Scientist: The target is a DUF3806 domain-containing protein from Alteromonadaceae: MTPKELEELMSDCAENAVKTAKDEFDVTLDFSKQSIANVDDLLLSFIDKYHDQALENEAVFTLCNIFGAYTGETMRRFVDNSQWIYDQSNPNAPYVLLGVGENTYAFAGICYERLVNNSETSVQEYFTKALANHQ

The starting binder is a nanobody: EVQLVESGGGLVQAGGFLRLSCELRGSLFSLFDFAWFRQAPGKEREFVAGMYQRKTYSEFVKGRFTISRDNAKSTVYLQMSSLKPEDTAIYFCARLPLFLPVTDPDSQDYWGRGTQVTVSS

Here is the predicted structure of the unmutated complex.
């Protein structure tokens, strides 16, 4: 996958998150910093609504990547010198990172932690710390 | 349990029309994109149409077939027009994986059982 193809894919994933939030829960995601708190709530809402039936492994993977892309694309609006990085070091579990300067951020991974571990770590807290590194 | 359920196949005369349907059960339809493939007797499964990012069609069906979706019904469609005997095949719906090629049948994660389309001359 070329860098240009990855950038287009991640933009499309972020827009898919926007459509999915609106279609499933009537939540508007507007790429604001404040909207990242809605990502935390949306992930729990998917668990509450679907955990018995429709959250199979590929649905969980897709949720994490579209909301991770949304969170990363939101960060990109407030920082310079960012790019998506496609990590295939494990070919059975490829993932994407947002590179900003010398740092990389695993937004899809933090979404996964929130979904599966009912974790105290929030997407909003991770985002806030990530953004602070570049302000 | 994730299932793709195709319907709408049948026997039709050349020049005719059919609409194939594919319903996703056991997963979140709105999260995914879908494609149609077909397999004629003695041939490999081949790409027909897909909905990734924009609608994409094989050269053999371009201008004659249209792919579409209805999220409220968890259903993707293949509208087939100007059917030819060479369109005779089993038609399969497939769910597209997030990071893999759309047109490669070996890259798809779920398949329906298929629906037979037979076009008589």
């Amino acid at each position: 996958m070329t860098p240009k193809e990855l950038e287009e894919l991640m933009s499309d994933c972020a827009e898919n998150a926007v459509k999915t939030a609106k279609d499933e829960f009537d939540v508007t995601l507007d790429f604001s910093k404040q909207s990242i708190a809605n990502v935390d709530d949306l992930l729990l809402s998917f668990i509450d609504k679907y955990h018995d039936q429709a959250l199979e492994n590929e649905a969980v993977f897709t949720l994490c990547n579209i909301f991770g892309a949304y969170t990363g694309e939101t960060m990109r609006r407030f920082v310079d010198n960012s790019q998506w990085i496609y990590d295939q070091s494990n070919p059975n579990a490829p993932y994407v990172l947002l590179g900003v300067g010398e740092n990389t951020y695993a937004f899809a991974g933090i979404c996964y932690e929130r979904l599966v571990n009912n974790s105290e770590t929030s997407v909003q807290e991770y985002f806030t710390k990530a953004l602070a590194n570049h302000q | 349990e994730v299932q793709l359920v195709e319907s709408g196949g049948g026997l039709v005369q050349a020049g005719g029309f059919l609409r194939l349907s594919c319903e996703l059960r056991g997963s979140l339809f709105s999260l995914f994109d879908f494609a149609w493939f077909r397999q004629a007797p003695g041939k490999e499964r081949e790409f027909v149409a897909g909905m990734y990012q924009r609608k994409t069609y094989s050269e053999f069906v371009k201008g004659r077939f249209t792919i579409s979706r209805d999220n409220a019904k968890s259903t993707v469609y293949l509208q087939m027009s100007s059917l030819k005997p060479e369109d005779t095949a089993i038609y399969f719906c497939a769910r597209l994986p997030l990071f893999l090629p759309v047109t490669d049948p070996d890259s798809q994660d779920y398949w329906g059982r298929g629906t037979q389309v037979t076009v008589s001359s």

Where do they meet?

Colleague: On a mostly helical surface. Numbering sequentially along each chain, the binder's CDR1 lies against target Phe46, Tyr50 and Ala59, its CDR2 near Leu9 and Asp12, and its CDR3 by Glu58, Phe61 and Asn65. All structures and binding outcomes here are computed, not measured. Each candidate is compared with the parent sequence, the best design so far.

Scientist: With Ser30→His and Tyr52→Ile, is the binder stronger or weaker?

Colleague: Neither; predicted binding is comparable, so the parent sequence stays. Ser30 hydrogen-bonds to target Glu24, whereas histidine bonds to Thr20 and rests against both. Ile52 gives up tyrosine's contact with target Leu9. These changes may offset each other, or matter little.

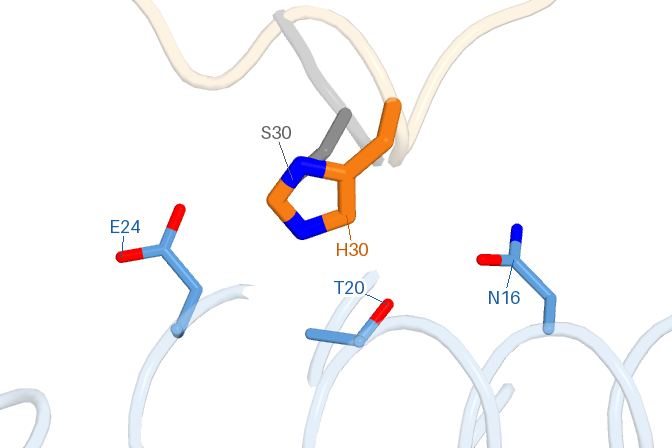
Ser30→His near target Asn16, Thr20 and Glu24, with the old side chain gray, the new one orange and the target's residues blue. The close-ups each come from a single predicted structure, whose polar contacts are dashed; only those that persist from model to model count as bonds in the text.

Scientist: Tag Phe32→Asn, Phe99→Tyr and Asp109→Ile together: better, worse or tie?

Colleague: Far worse in the prediction, with no reliable placement on the target. In the parent sequence, Phe32 covers target Glu58, Ala59 and Thr62, while Phe99 nestles among Leu9, Phe61, Asn65, Tyr86 and Val96. Making both more polar may cost more than removing Asp109's charge near target Glu58 could repay.

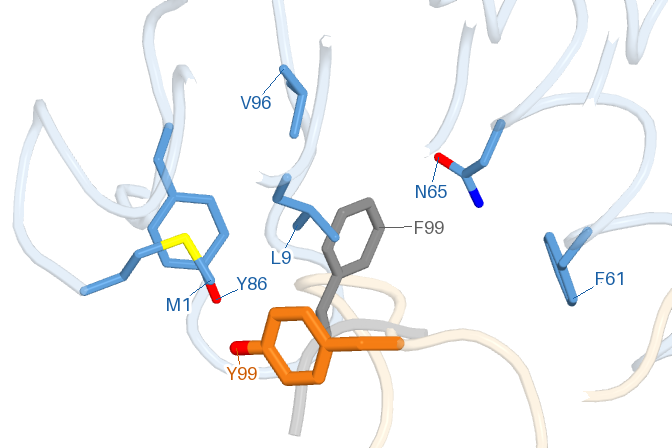
Phe99→Tyr with target Leu9, Phe61, Asn65, Tyr86 and Val96.

Scientist: Do Leu28→Phe and Phe32→Tyr help or hurt?

Colleague: They hurt predicted binding badly, leaving the binding arrangement uncertain. Leu28 normally sits against target Phe46, Tyr50 and Ala54. A rigid ring there, plus an added hydroxyl at binder position 32, may crowd CDR1, though I can't separate the two.

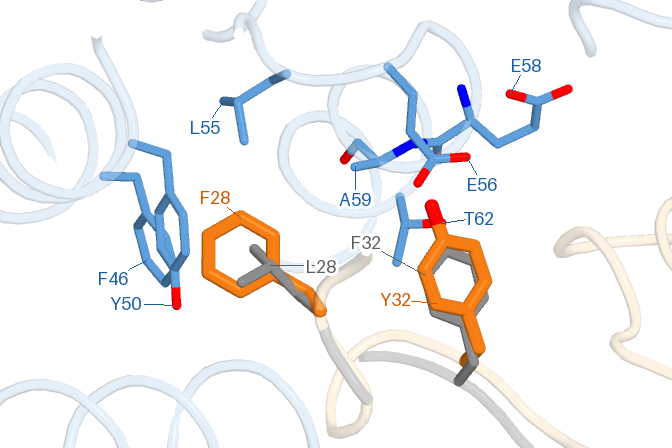
Leu28→Phe and Phe32→Tyr with target Phe46, Tyr50, Glu58 and Thr62.

Scientist: I only have budget for improvements. Does Leu31→Arg with Phe32→Trp qualify?

Colleague: It doesn't; predicted binding plunges, and no convincing complex emerges. Leu31 lies against target Thr20, Ala59 and Leu63. That uncharged patch probably suits arginine poorly, and tryptophan adds bulk right next door.

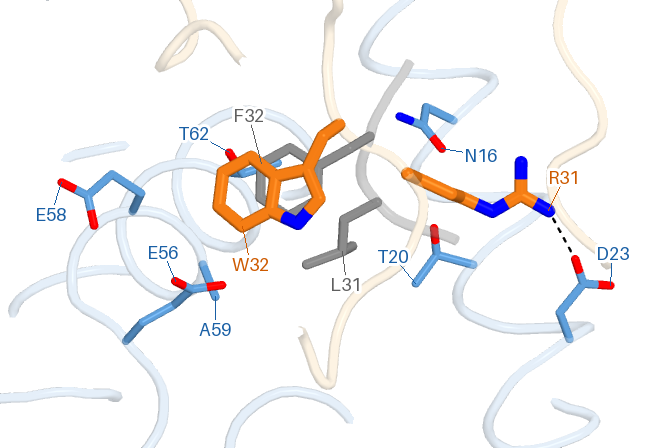
Leu31→Arg and Phe32→Trp with target Thr20, Glu58, Ala59 and Thr62.

Scientist: After Leu28→Arg and Phe32→Trp, does the binder attach better?

Colleague: No, it is predicted to attach far less well, with no dependable docking. Arginine would bring a charge to the target's aromatic Phe46 and Tyr50, but the tryptophan could equally be responsible. The starting design remains the parent sequence.

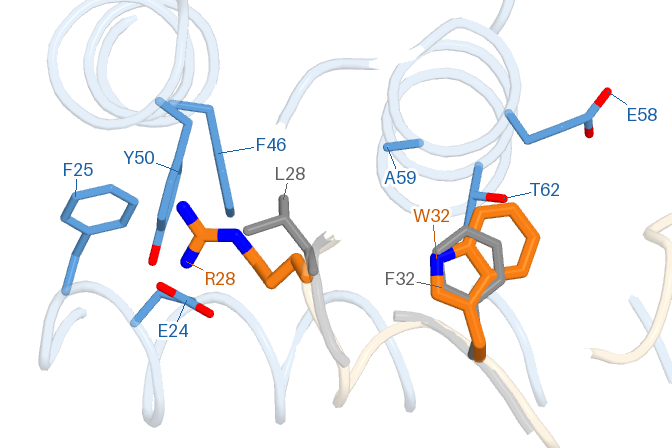
Leu28→Arg and Phe32→Trp laid onto the earlier design's pose, with target Phe46, Tyr50, Ala59 and Thr62.

Scientist: Would Leu28→Ile alone make a stronger or weaker binder?

Colleague: Stronger, as modelled, and it enters the parent sequence. Isoleucine keeps leucine's contacts with target Phe46, Tyr50 and Ala54 and adds Ala59. It is just as large and hydrophobic but branches nearer the backbone, which seems to fit this patch more closely.

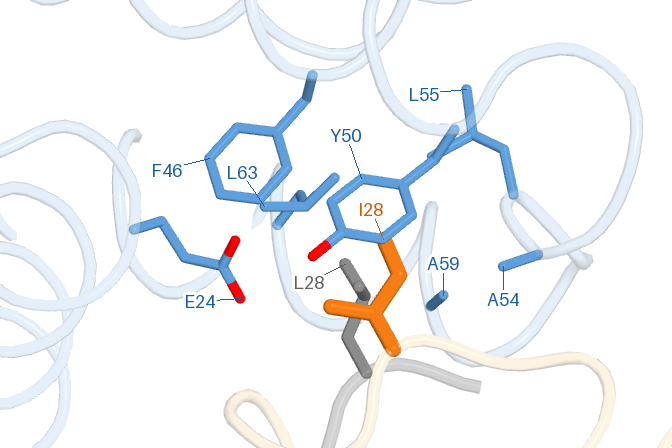
Leu28→Ile with target Phe46, Tyr50, Ala54 and Ala59.

Scientist: Is the binder's Gln53→Arg better, worse or a tie?

Colleague: Better by prediction, so it is kept. Glutamine merely leans on target Asp12, while arginine forms salt bridges with Asp12 and Glu8. The positive charge plausibly suits this acidic stretch. Elsewhere, binder Ile28 picks up target Leu55.

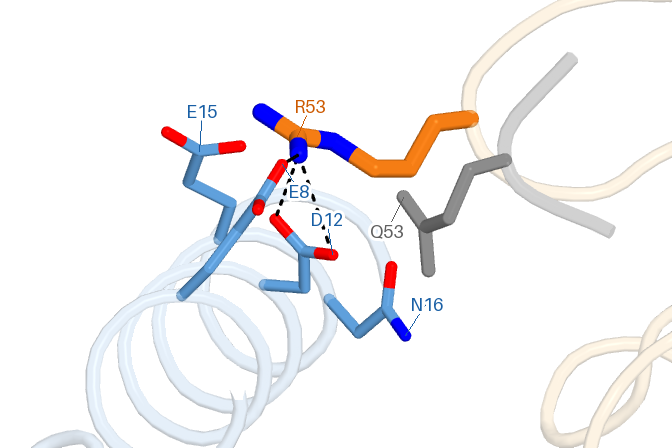
Gln53→Arg with target Glu8, Asp12, Glu15 and Asn16.

Scientist: Does combining Ser30→Arg, Leu31→Ile and Gln108→Lys help or hurt?

Colleague: It helps predicted binding, and all three carry forward. Arg30 trades serine's hydrogen bond to target Glu24 for a salt bridge with Asp23, stretching along Lys19, Thr20 and Glu24. Ile31 retains target Ala59 and Leu63, adds Thr20, Thr62 and Ile66, and makes a backbone hydrogen bond to Asn16. Binder position 108 has no lasting contact either way. The CDR1 changes look the likelier cause, but neither is isolated here.

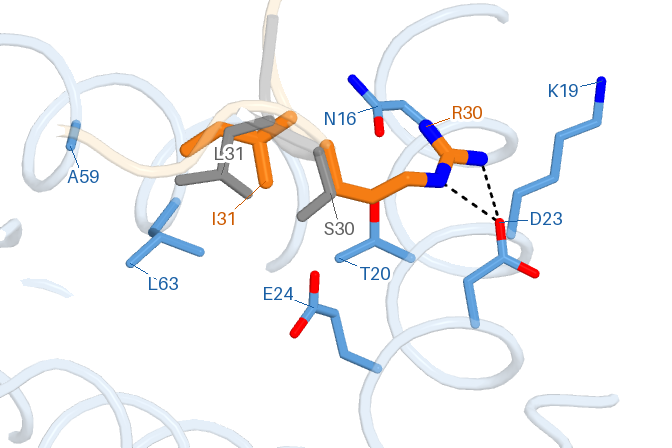
Leu31→Ile and Ser30→Arg with target Asn16, Thr20, Asp23, Glu24 and Leu63.

Scientist: Does Arg30→Ala earn a place in my budget?

Colleague: It doesn't; predicted binding goes down, so arginine stays. Alanine only grazes target Asn16, Thr20 and Glu24, and the Asp23 salt bridge disappears. This lone mutation shows that Arg30 contributes in the model, probably through both reach and charge.

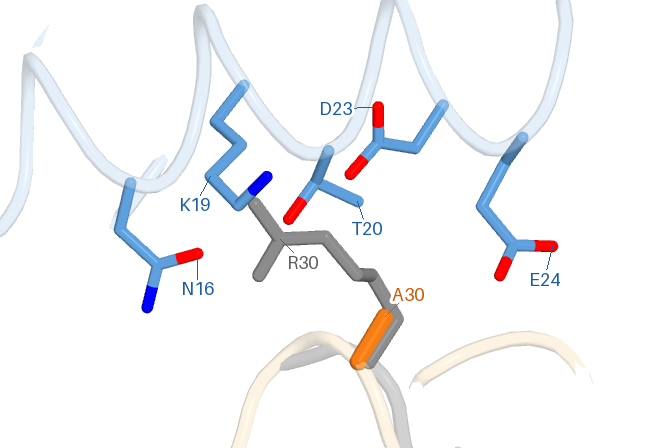
Arg30→Ala with target Asn16, Lys19, Thr20, Asp23 and Glu24.

Scientist: Does the binder attach better after Arg30→Lys and Phe99→Asn?

Colleague: No, far less well in the model, and we drop both. Lysine moves the salt bridge to target Glu24 and hydrogen-bonds to Asp23's backbone, losing Lys19 and Thr20. Asn99 just brushes target Leu9, abandoning the largely hydrophobic pocket phenylalanine fills, and the binder shifts position. I suspect the emptied pocket most.

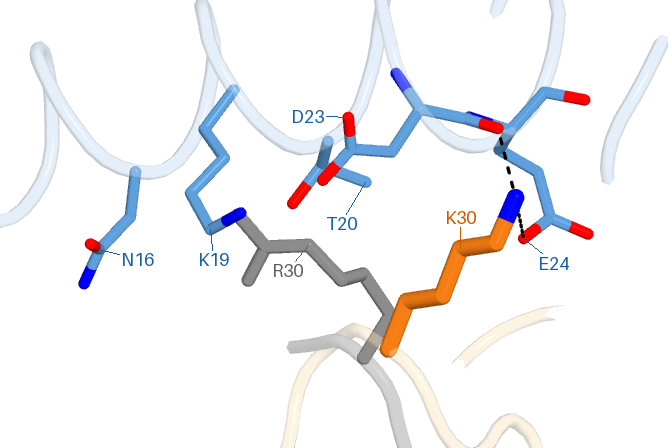
Arg30→Lys with target Lys19, Thr20, Asp23 and Glu24.

Scientist: Stronger or weaker with Gly26→Asp and Ile28→Trp?

Colleague: Much weaker, the prediction says, so neither stays. Gly26 skims target Gln53, Ala54 and Glu56; aspartate skims only Gln53 and brings negative charge to an acidic neighborhood. Trp28 reaches target Leu55 and Leu63 but loses Ala54, while binder Ser27 and Ile31 lose contact with target Glu56 and Leu63, respectively. The big ring may be displacing its neighbors.

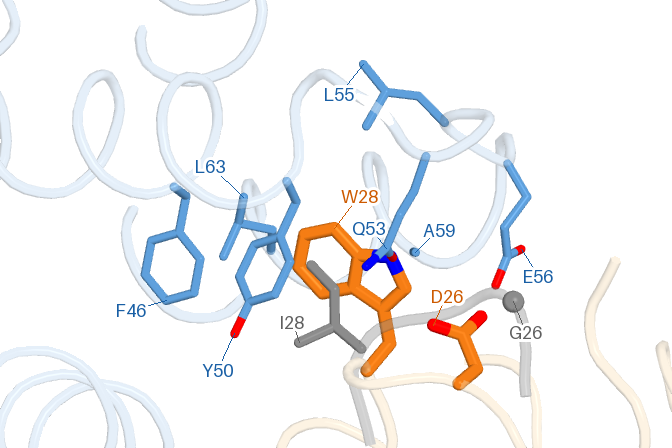
Ile28→Trp and Gly26→Asp with target Phe46, Tyr50, Gln53, Leu55 and Glu56.

Scientist: How would you tag Tyr52→Arg with Pro97→Arg?

Colleague: Better, as computed, and both join the parent sequence. Pro97 hardly meets target Glu58, whereas Arg97 forms a salt bridge with it. Arg52 keeps only a glancing contact with target Leu9, where tyrosine rested. The new charge pair is the apparent gain, though the mutations aren't separated.

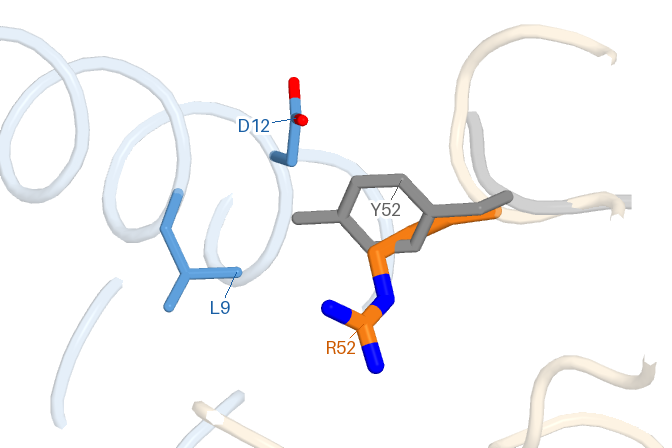
Tyr52→Arg with target Leu9 and Asp12.

Scientist: Do Phe32→Thr and Arg97→Trp hurt or help?

Colleague: They hurt predicted binding greatly and are discarded. Threonine loses phenylalanine's hold on target Glu58, Ala59 and Thr62. Trp97 hydrogen-bonds to target Glu58 and meets Phe61 and Pro94, but cannot make the salt bridge. Its new contacts apparently don't cover those losses.

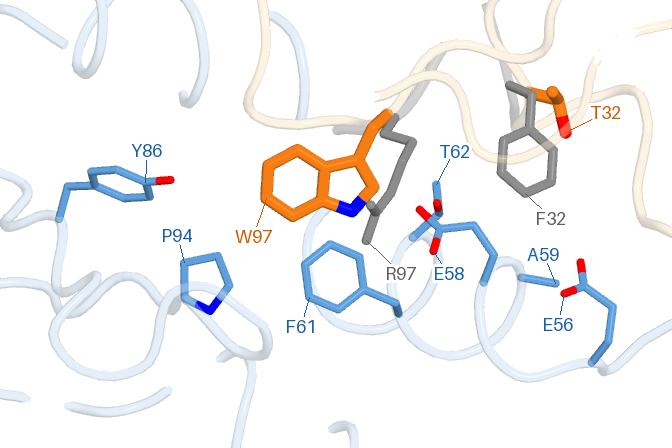
Arg97→Trp and Phe32→Thr with target Glu58, Ala59, Phe61, Thr62 and Pro94.

Scientist: Is Arg97→Gly with Leu98→Asn worth the budget?

Colleague: No; predicted binding falls steeply, and the parent sequence stands. Glycine forfeits the salt bridge to target Glu58. Asn98 hydrogen-bonds to target Thr62 and Asn65 but gives up leucine's contacts with Cys13 and Phe61. Binder Phe99 also slips off the target's Phe61 and Tyr86 rings, suggesting that its neighbors help position it.

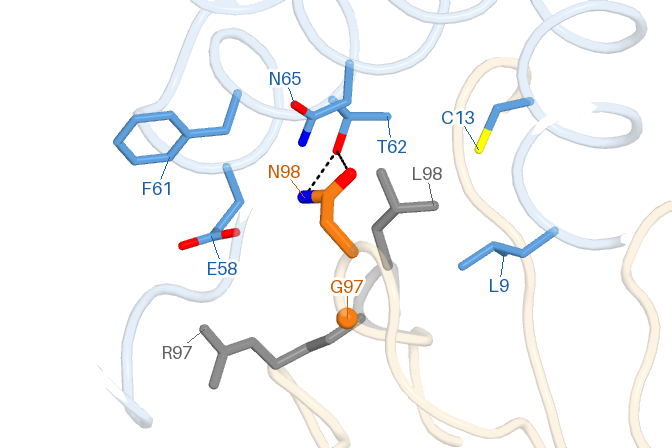
Leu98→Asn and Arg97→Gly with target Cys13, Glu58, Phe61, Thr62 and Asn65.

Scientist: After Arg53→Ser and Asp109→Asn, does it attach better?

Colleague: Yes, it is predicted to, and both are kept. Serine replaces the salt bridge to target Asp12 with a hydrogen bond. Asn109 makes no stable contact, but removes a negative charge near target Glu58, against which binder Arg97 now also rests. Relieved repulsion may explain the gain. Since arginine beat glutamine at binder position 53, serine needn't be an improvement itself.

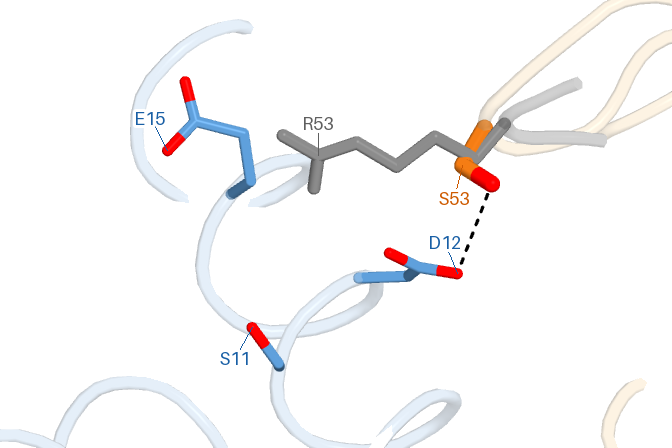
Arg53→Ser with target Ser11, Asp12 and Glu15.

Scientist: Would Arg30→Lys with Phe99→Leu be stronger or weaker?

Colleague: Weaker in the prediction, so we keep neither. Lysine pairs with target Glu24 but loses Lys19, Thr20 and Asp23. Leu99 holds target Phe61 and Val96, gains Pro94 and Tyr95, and makes a backbone hydrogen bond to Tyr86, yet leaves Met1, Leu9 and Asn65. The drop is milder than with Lys30 and Asn99, hinting that hydrophobicity helps here, although the parent sequences differ.

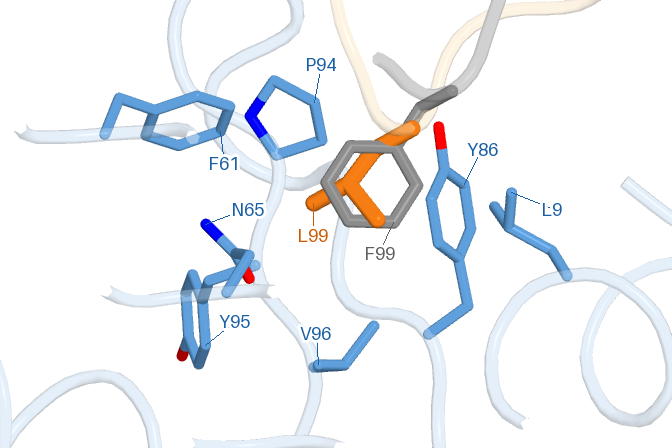
Phe99→Leu with target Leu9, Phe61, Tyr86, Pro94 and Val96.

Scientist: Better, worse or tie for Phe32→Tyr with Leu98→Thr?

Colleague: Worse, as modelled, and neither is retained. Tyr32 preserves the ring's contacts and adds hydrogen bonds to target Glu56 and Ala59's backbone, so tyrosine can fit. Thr98 hydrogen-bonds to target Asn65 but loses Cys13 and Phe61, and binder Phe99 loses target Met1 and Leu9. Polar bonds seem a poor exchange for that hydrophobic contact.

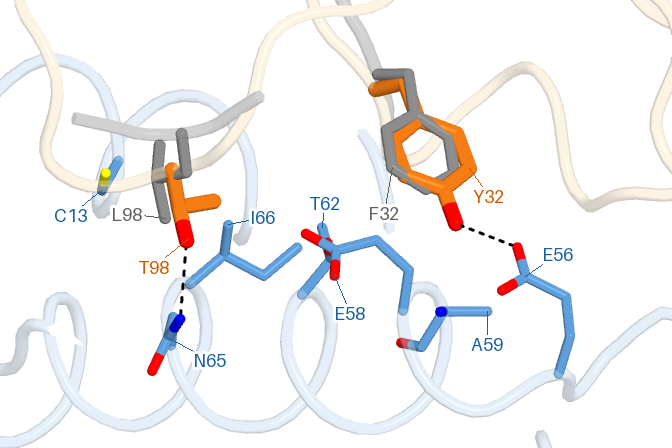
Phe32→Tyr and Leu98→Thr with target Cys13, Glu56, Ala59, Thr62 and Asn65.

Scientist: Do Ile28→Gln, Ile31→Met and Leu98→Lys help or hurt?

Colleague: They hurt predicted binding severely, with no trustworthy placement to inspect. Glutamine and lysine would bring polarity to the target's Phe46 and Phe61 patches, while methionine swaps a compact side chain for a flexible one by target Leu63. Any could contribute, and none is kept.

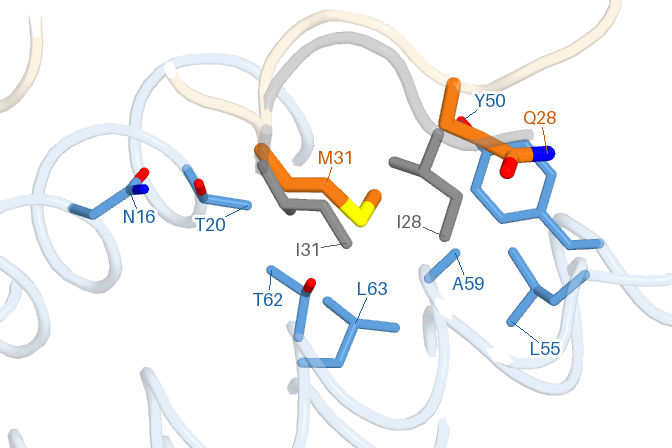
Ile31→Met and Ile28→Gln with target Tyr50, Ala59, Thr62 and Leu63.

Scientist: Which design is best overall?

Colleague: The one carrying Leu28→Ile, Ser30→Arg, Leu31→Ile, Tyr52→Arg, Gln53→Ser, Pro97→Arg, Gln108→Lys and Asp109→Asn. Its modelled interface is confident, and its predicted binding is far better than the starting design's: EVQLVESGGGLVQAGGFLRLSCELRGSIFRIFDFAWFRQAPGKEREFVAGMRSRKTYSEFVKGRFTISRDNAKSTVYLQMSSLKPEDTAIYFCARLRLFLPVTDPDSKNYWGRGTQVTVSS

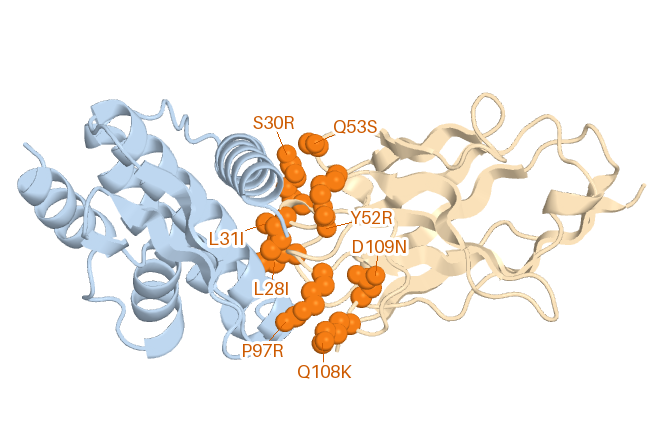
The final complex, with the target pale blue, the binder pale orange and side chains that differ from the start as orange spheres.

Scientist: So what does this target want from a binder?

Colleague: The predictions favor hydrophobic anchors flanked by positive charge. In CDR1, that means isoleucine at 28 against target Phe46 and Tyr50, isoleucine at 31 against Leu63 and Ile66, and phenylalanine at 32 over Ala59 and Thr62. In CDR3, it means leucine at 98 by target Cys13 and Phe61, and phenylalanine at 99 among Leu9, Phe61, Tyr86 and Val96.

Around these, binder Arg30 pairs with target Asp23, Arg95 with Glu56, and Arg97 with Glu58. Binder Ser27 and Ser53 hydrogen-bond to target Glu56 and Asp12, and arginine also serves at 53.

The predictions disfavor shortening Arg30, putting polar or oversized residues at the anchors, and probably leaving negative charge near target Glu58. Most of that evidence comes from combined mutations, so the overall pattern is firmer than the verdict on any one residue.